User: A loop histidine lies amid the binding site on my target, a HIT family hydrolase from Bacillus coahuilensis.

The target is: MIETCFGCRLANKEEPVHMIWENDYVSCFLDHLPFNDGHVLILPKKHVRYLHEMDETTLMEVMGAVQLISAGVHQAFEPDGITICQNGGSFDDLTHFHMHVVPRCKGQDFAEFYREDTEEAAANSTRLLETKDKLVKAILHCEVGVK

The starting minibinder, 80 residues long, is: LKRRFVLSKELDSFFKRVFRMDEEAINRFGKFVSRLERYDTEEEAVAAFEEFVRRLMKRHGIDSEEDLRRLVELFRESFQ

Predicted complex (target, then binder):
């Protein structure tokens, strides 16, 4: 845990987050600036900057969380698709490794998620607490329905 | 949010100074403020503002933790 790292503070509850799911290795919470409802960030709790520096146990826990969150997003939002990505180096806004799980809709331009000059493409005002409640319930069903 | 957000003159002028009166940055700030109802607590809104400013500073080639901390402090002080 590195206190000067914003990602570390988020992943370790030093900053307020809408936590969807967590264990000893990972934190999964809503993006404060979501592209769409259900936009989730998945971070290791330890400070890791780059994927190639991540130990195998943490890597497996992160990817397991991505799998679970993806299932929950499908259940809760029935999106047209899901973008799963990681932006590293100069494009890492948190100074900390994190995966995005982003619900996608057919009416939105494919590249809009990555536009630096975004105008009003994702003018979403849904309360994050409401999105959290929906996803937490969906995640519980996905855990039970893993067969 | 229990308290209302009121954009202070200090926050507004300092933001504009940091971003050198860039119209896009000012517009994005206005949109961020217009969406504060999505957050449940002042602390959540403040964390979101820090994330917003970090992204915007990177976009504009600004690398100043001092300015970031001051912006966050002024934002926090803008709840009445």
């Amino acid at each position: 845990m590195i206190e000067t790292c914003f990602g570390c503070r988020l992943a370790n509850k030093e900053e307020p987050v809408h936590m969807i799911w967590e264990n000893d290795y990972v934190s999964c919470f809503l993006d404060h600036l979501p592209f769409n409802d259900g936009h989730v960030l998945i971070l290791p709790k330890k400070h890791v900057r780059y994927l190639h520096e991540m130990d195998e146990t943490t890597l497996m826990e992160v990817m397991g969380a991505v799998q679970l969150i993806s299932a929950g997003v499908h259940q809760a939002f029935e999106p047209d698709g899901i973008t799963i990505c990681q932006n590293g180096g100069s494009f890492d806004d948190l100074t900390h490794f994190h995966m995005h799980v982003v619900p996608r809709c057919k009416g939105q331009d494919f590249a809009e998620f990555y536009r630096e000059d975004t105008e009003e493409a994702a003018a979403n005002s849904t309360r994050l607490l409401e999105t959290k409640d929906k996803l937490v319930k969906a995640i519980l069903h996905c855990e039970v329905g893993v067969k | 949010l229990k308290r209302r957000f009121v954009l202070s003159k200090e926050l507004d002028s300092f933001f504009k100074r940091v971003f050198r009166m860039d119209e896009e940055a000012i517009n994005r700030f206005g949109k961020f403020v217009s969406r504060l109802e999505r957050y449940d607590t002042e602390e959540e809104a403040v964390a979101a503002f820090e994330e917003f400013v970090r992204r915007l500073m990177k976009r504009h080639g600004i690398d100043s933790e001092e300015d970031l901390r001051r912006l966050v402090e002024l934002f926090r002080e803008s709840f009445q």

Model: Every structure and outcome here is predicted by computer, with no lab measurement behind it. Mutated positions are always the binder's, and the partners they touch are the target's.

User: R38 touches P34 and pairs backbones with L128, E43 grazes P16, and R55 salt-bridges D93. Is the R38W, E43Y, R55K mutant an improvement or a regression?

Model: A large predicted regression. No reliable pose emerges, so contacts cannot show which mutation is responsible.

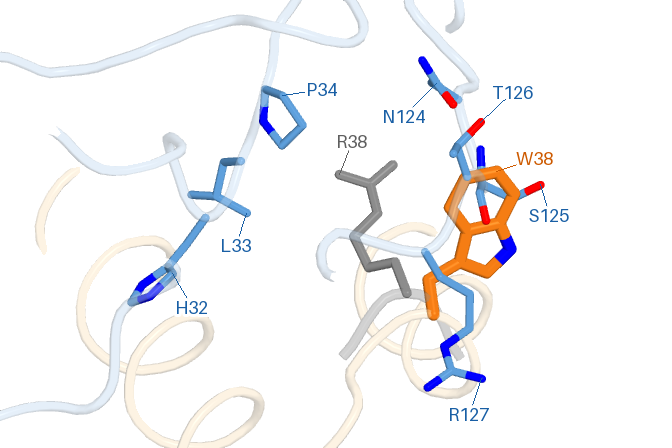
R38W overlaid on the earlier pose near target P34 and R127, with old side chains gray, new ones orange and target residues blue. Throughout, dashed lines are the polar contacts of just the one model drawn; the text follows the consensus of the predictions, so the two can differ.

User: Y39 hydrogen-bonds to the H32 backbone and touches L128, while A48 rests against H32. Are Y39F and A48R expected to increase affinity?

Model: No, a steep decrease is expected, again without a trustworthy pose. Losing the tyrosine hydroxyl or crowding H32 with arginine could explain it.

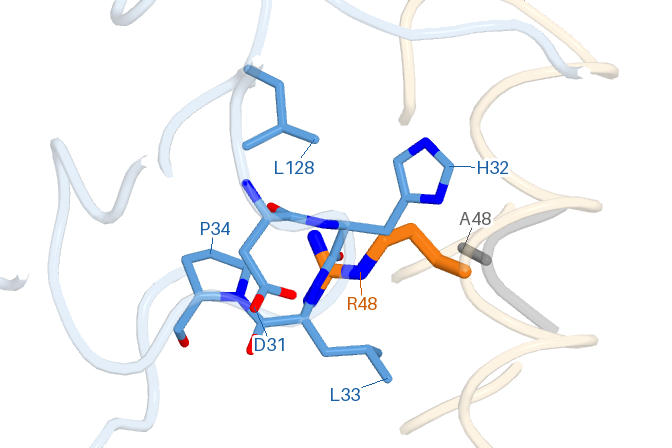
A48R overlaid on the earlier pose near target H32 and L33.

User: D40 salt-bridges R127 and touches L129, E43 grazes P16, and R69 has no steady partner. Would D40Q, E43A and R69V hurt the binder's grip?

Model: Yes, they are predicted to weaken it. A43 settles against P16 and V69 stays unengaged, but neutral Q40 only brushes L129. The missing salt bridge may be the cost.

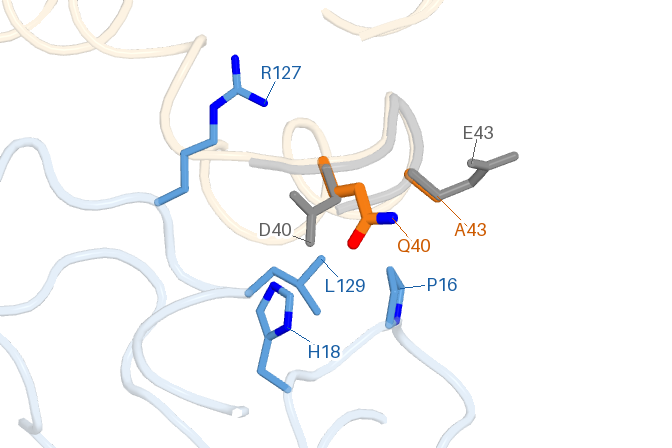
D40Q and E43A with target P16, R127 and L129.

User: R38 lies by P34 and L128. E51 touches F6 and L33 and hydrogen-bonds to H32, close to D31. What is your verdict on R38L with E51M?

Model: A predicted help, and this mutant becomes the baseline. M51 nestles among F6, H32, L33 and L94. L38 touches N124 and pairs backbones with S125, while the binder's D40 trades R127 for S125. Methionine plausibly suits this largely nonpolar patch and removes repulsion from D31, though either mutation may contribute.

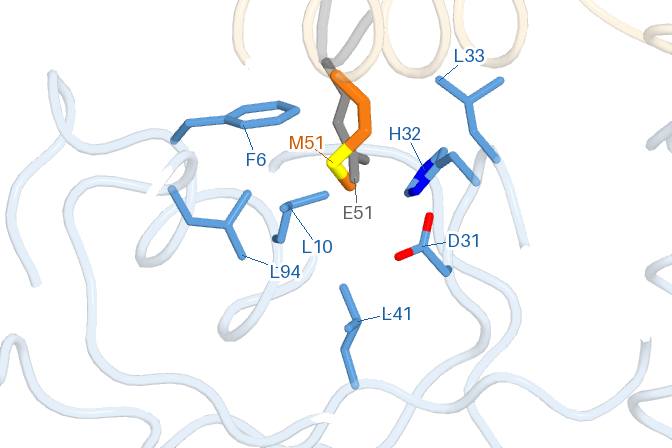
E51M among target F6, D31, H32, L33 and L94.

User: E42 has no lasting contact, and E44 hydrogen-bonds to H18 and S125. Do E42V and E44W improve binding?

Model: Yes, in the prediction, and both carry forward. W44 spreads across P16, V17, H18 and H32, while V42 remains out of contact. The broad ring probably buries more surface than glutamate can.

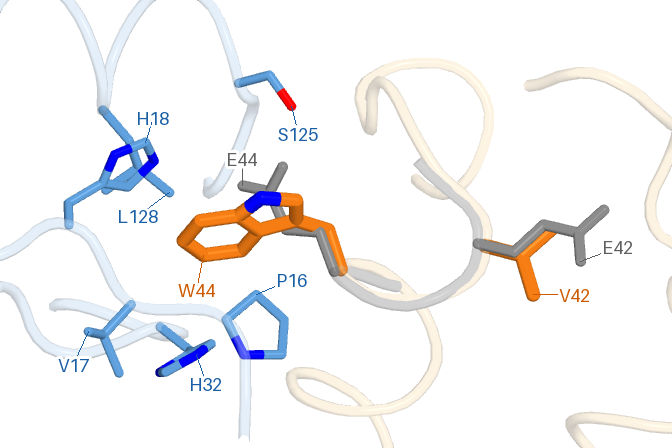
E44W and E42V with target P16, V17, H18 and H32.

User: R35 skims E119 through A121, and A48 skims H32 and L33. E50 touches F6 and salt-bridges R9, near E15. Do R35H, A48H and E50D impair binding?

Model: Yes, predicted binding is badly impaired. H35 disengages, and H48 bonds to the H32 backbone as the binder's W44 loses H32. D50 seems too short to reach R9, yet still sits near the negative E15.

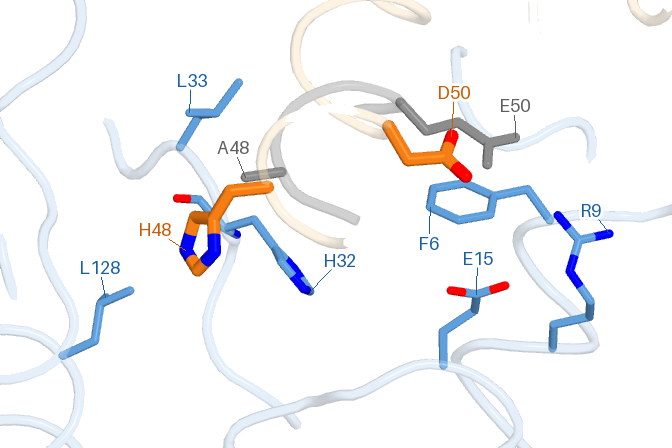
E50D and A48H with target F6, R9, E15 and H32.

User: D40 has a backbone hydrogen bond with S125, and W44 covers P16 through H18 and H32. Do D40N and W44Q come out ahead of the baseline or behind?

Model: Far behind, as modelled. Q44 keeps only H18, N40 shifts to L129, and the binder's L38 lets go of S125. A hydrogen bond to H18 appears a poor substitute for aromatic packing.

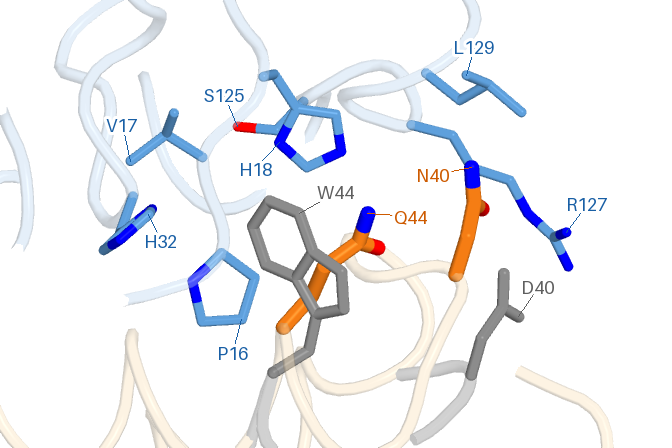
W44Q and D40N with target P16, H18, H32 and L129.

User: A48 lightly meets H32 and L33, and E65 brushes T95. Should A48K with E65R raise affinity?

Model: No, a decrease is expected. R65 finds no partner. K48 touches H32 and hydrogen-bonds to A123 and S125, but the binder's L38 loses its S125 bonds. The longer side chain may displace that loop.

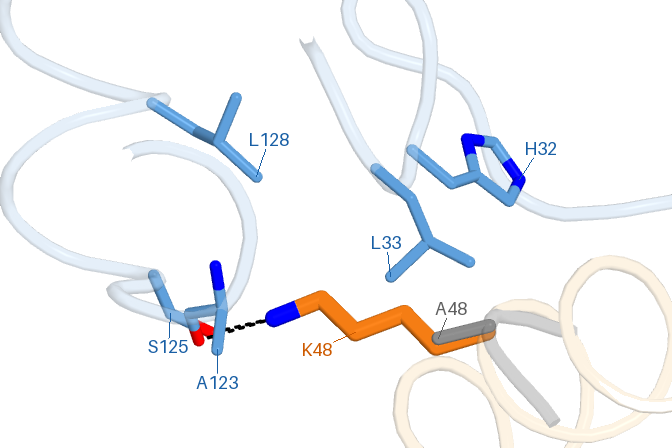
A48K with target H32, A123 and S125.

User: D40 has its backbone bond with S125, A47 touches P16, and K58 touches D93. Would D40Q, A47V and K58R weaken the hold?

Model: No, they are predicted to strengthen it, making a new baseline. V47 reaches F6, E15, P16 and H32. R58 lies against F91 and salt-bridges D93 and E116, while Q40 keeps its bond and leans on S125. Fuller packing and charge pairing probably help together. D40Q belonged to a losing mutant earlier, but here it has no R127 salt bridge to forfeit.

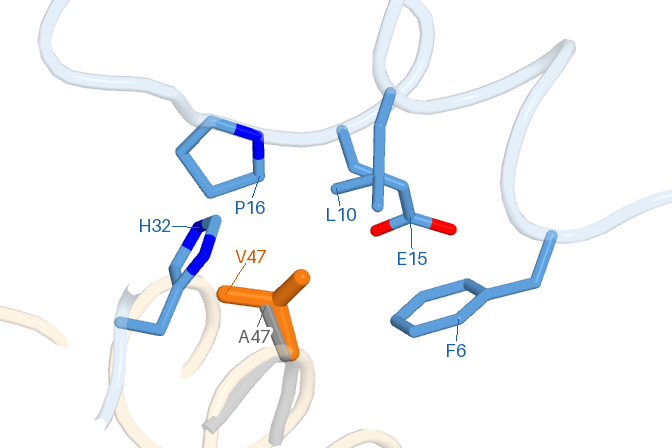
A47V with target F6, E15, P16 and H32.

User: L38 holds N124 and S125, and E50 engages F6 and R9. Are L38I and E50Y a help, a hindrance or neither?

Model: A major predicted hindrance. I38 loses contact, perhaps because branching near the backbone disturbs the pairing with S125. Y50 keeps F6 but cannot salt-bridge R9.

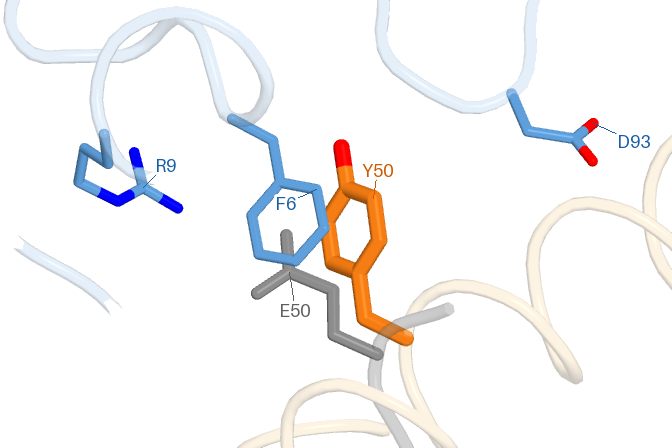
E50Y with target F6, R9 and D93.

User: F52 brushes L33, and R54 lies on F6 and D93, near the like-charged R9. Do F52I and R54K make binding better?

Model: No, predicted binding is much worse. Conservative as both look, no dependable pose results, leaving the cause unclear.

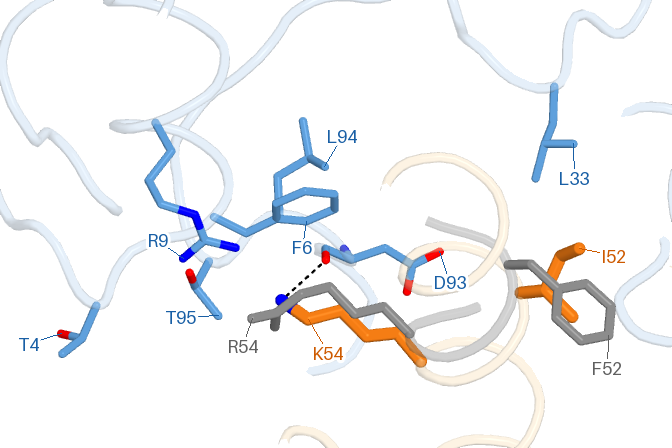
R54K and F52I near target F6, R9, L33 and D93.

User: L38 and Q40 both bond to S125, and W44 covers the patch around H18. Do L38R, Q40E and W44E damage binding?

Model: Yes, severely in the model. R38 and E40 keep the S125 bonds, and R38 adds one to A123, but E44 only hydrogen-bonds to S125. Losing the tryptophan's packing is the likeliest explanation.

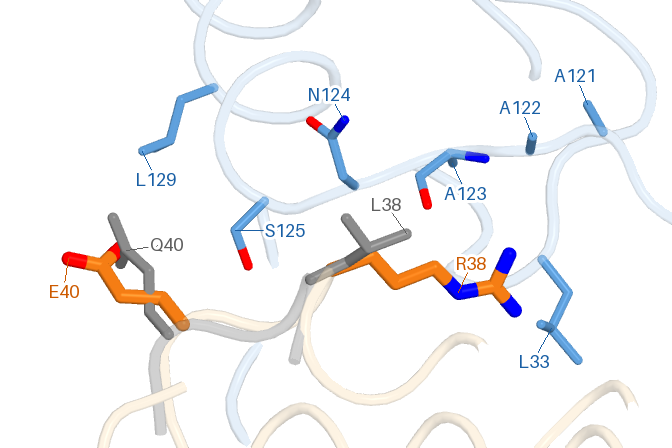
L38R and Q40E with target A123, N124 and S125.

User: F32 has no steady partner, M51 sits among F6, H32, L33 and L94, and R59 salt-bridges E116. Is the F32H, M51L, R59K mutant a step forward or back?

Model: A long step back, by prediction. The new histidine only grazes A121 and A122, L51 misses L94, and K59 swaps the salt bridge for a bond to the E116 backbone. The reach of methionine and arginine may both matter.

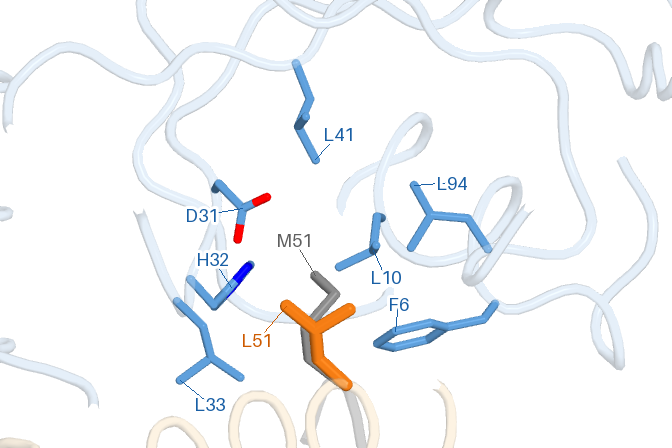
M51L among target F6, H32, L33 and L94.

User: R28 hydrogen-bonds to the backbone at E116 and T118, F32 is unengaged, and R59 pairs with E116. Is higher affinity expected from R28D, F32M and R59V?

Model: No, a large drop is expected. D28 and M32 make no lasting contact, and V59 scarcely reaches E116. This acidic loop probably favors the two arginines and repels aspartate.

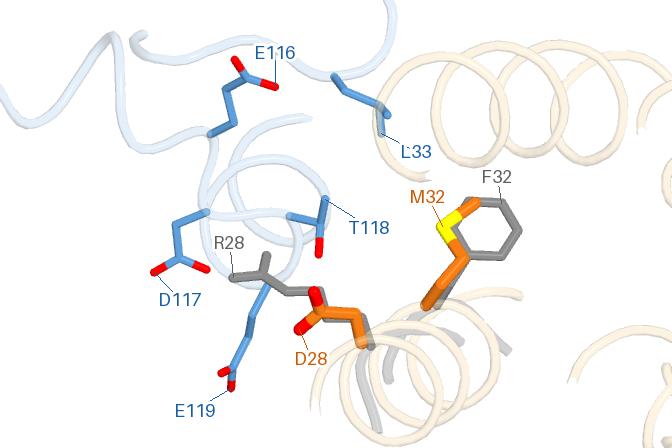
R28D and F32M near target E116, D117, T118 and E119.

User: Q40 touches and bonds to S125, while E50 meets F6 and R9. Would Q40M and E50L loosen the grip?

Model: Yes, greatly, according to the prediction. M40 and L50 still touch S125 and F6 respectively, but the hydrogen bond and salt bridge vanish. Nonpolar contact alone seems insufficient.

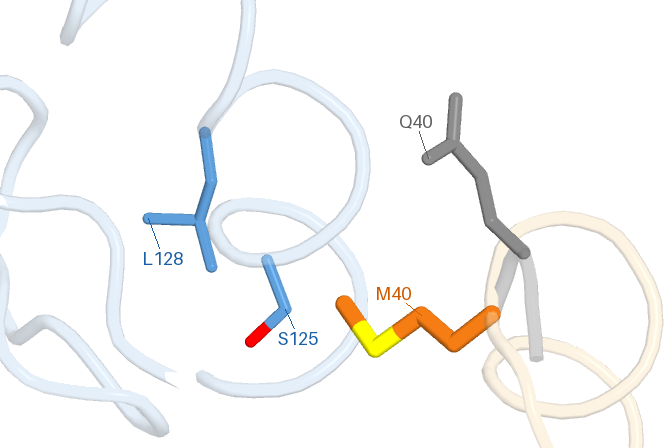
Q40M with target S125 and L128.

User: R28 bonds to E116 and T118, and A48 brushes L33. How do you judge R28F with A48R?

Model: A serious predicted hindrance, with no credible pose. Phenylalanine cannot donate those hydrogen bonds, and arginine may be too bulky at 48, though neither is tested alone.

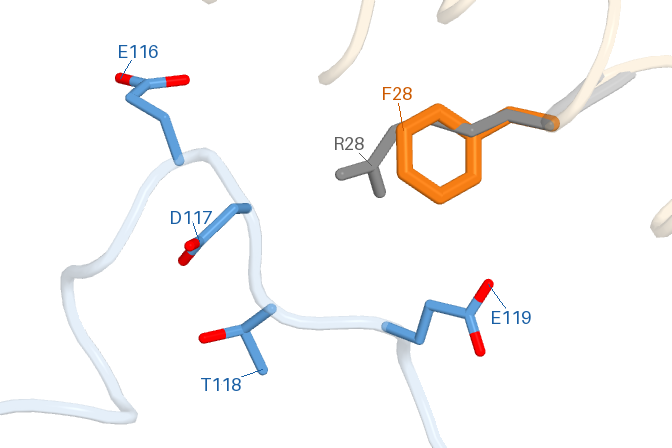
R28F overlaid on the earlier pose near target E116 and T118.

User: Which design comes out best, and what does this target want?

Model: The best carries R38L, D40Q, E42V, E44W, A47V, E51M and K58R, and is predicted to bind far better than the start, with a confidently modelled interface.

Its sequence is: LKRRFVLSKELDSFFKRVFRMDEEAINRFGKFVSRLELYQTVEWAVVAFEMFVRRLMRRHGIDSEEDLRRLVELFRESFQ

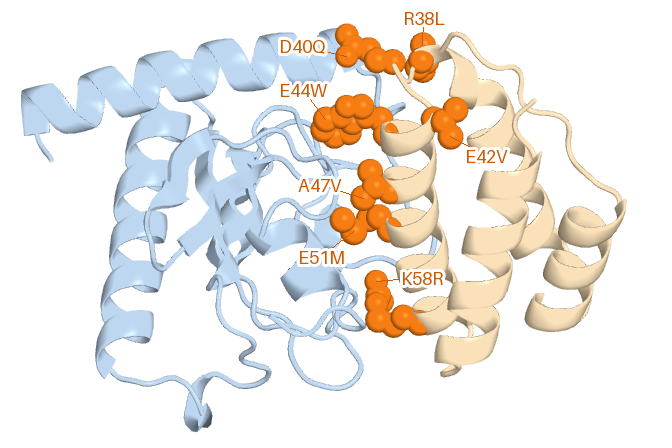
The final complex, with the target pale blue, the binder pale orange and changed side chains as orange spheres.

The predictions favor a nonpolar center on the binder's third helix: a broad aromatic at 44 over P16, H18 and H32, valine at 47 beside F6, and methionine at 51 reaching L94. Around it they favor glutamate at 50 for R9, and arginines at 28, 54, 55, 58 and 59 facing the acidic stretches at D31, D93 and E116. L38 and Q40 hold S125 through backbone hydrogen bonds.

They disfavor enlarging A48, putting polar side chains at 44, and giving up the salt bridge at 50 or the arginines at 28 and 59. Because every mutant combines mutations, each single-position preference remains an inference.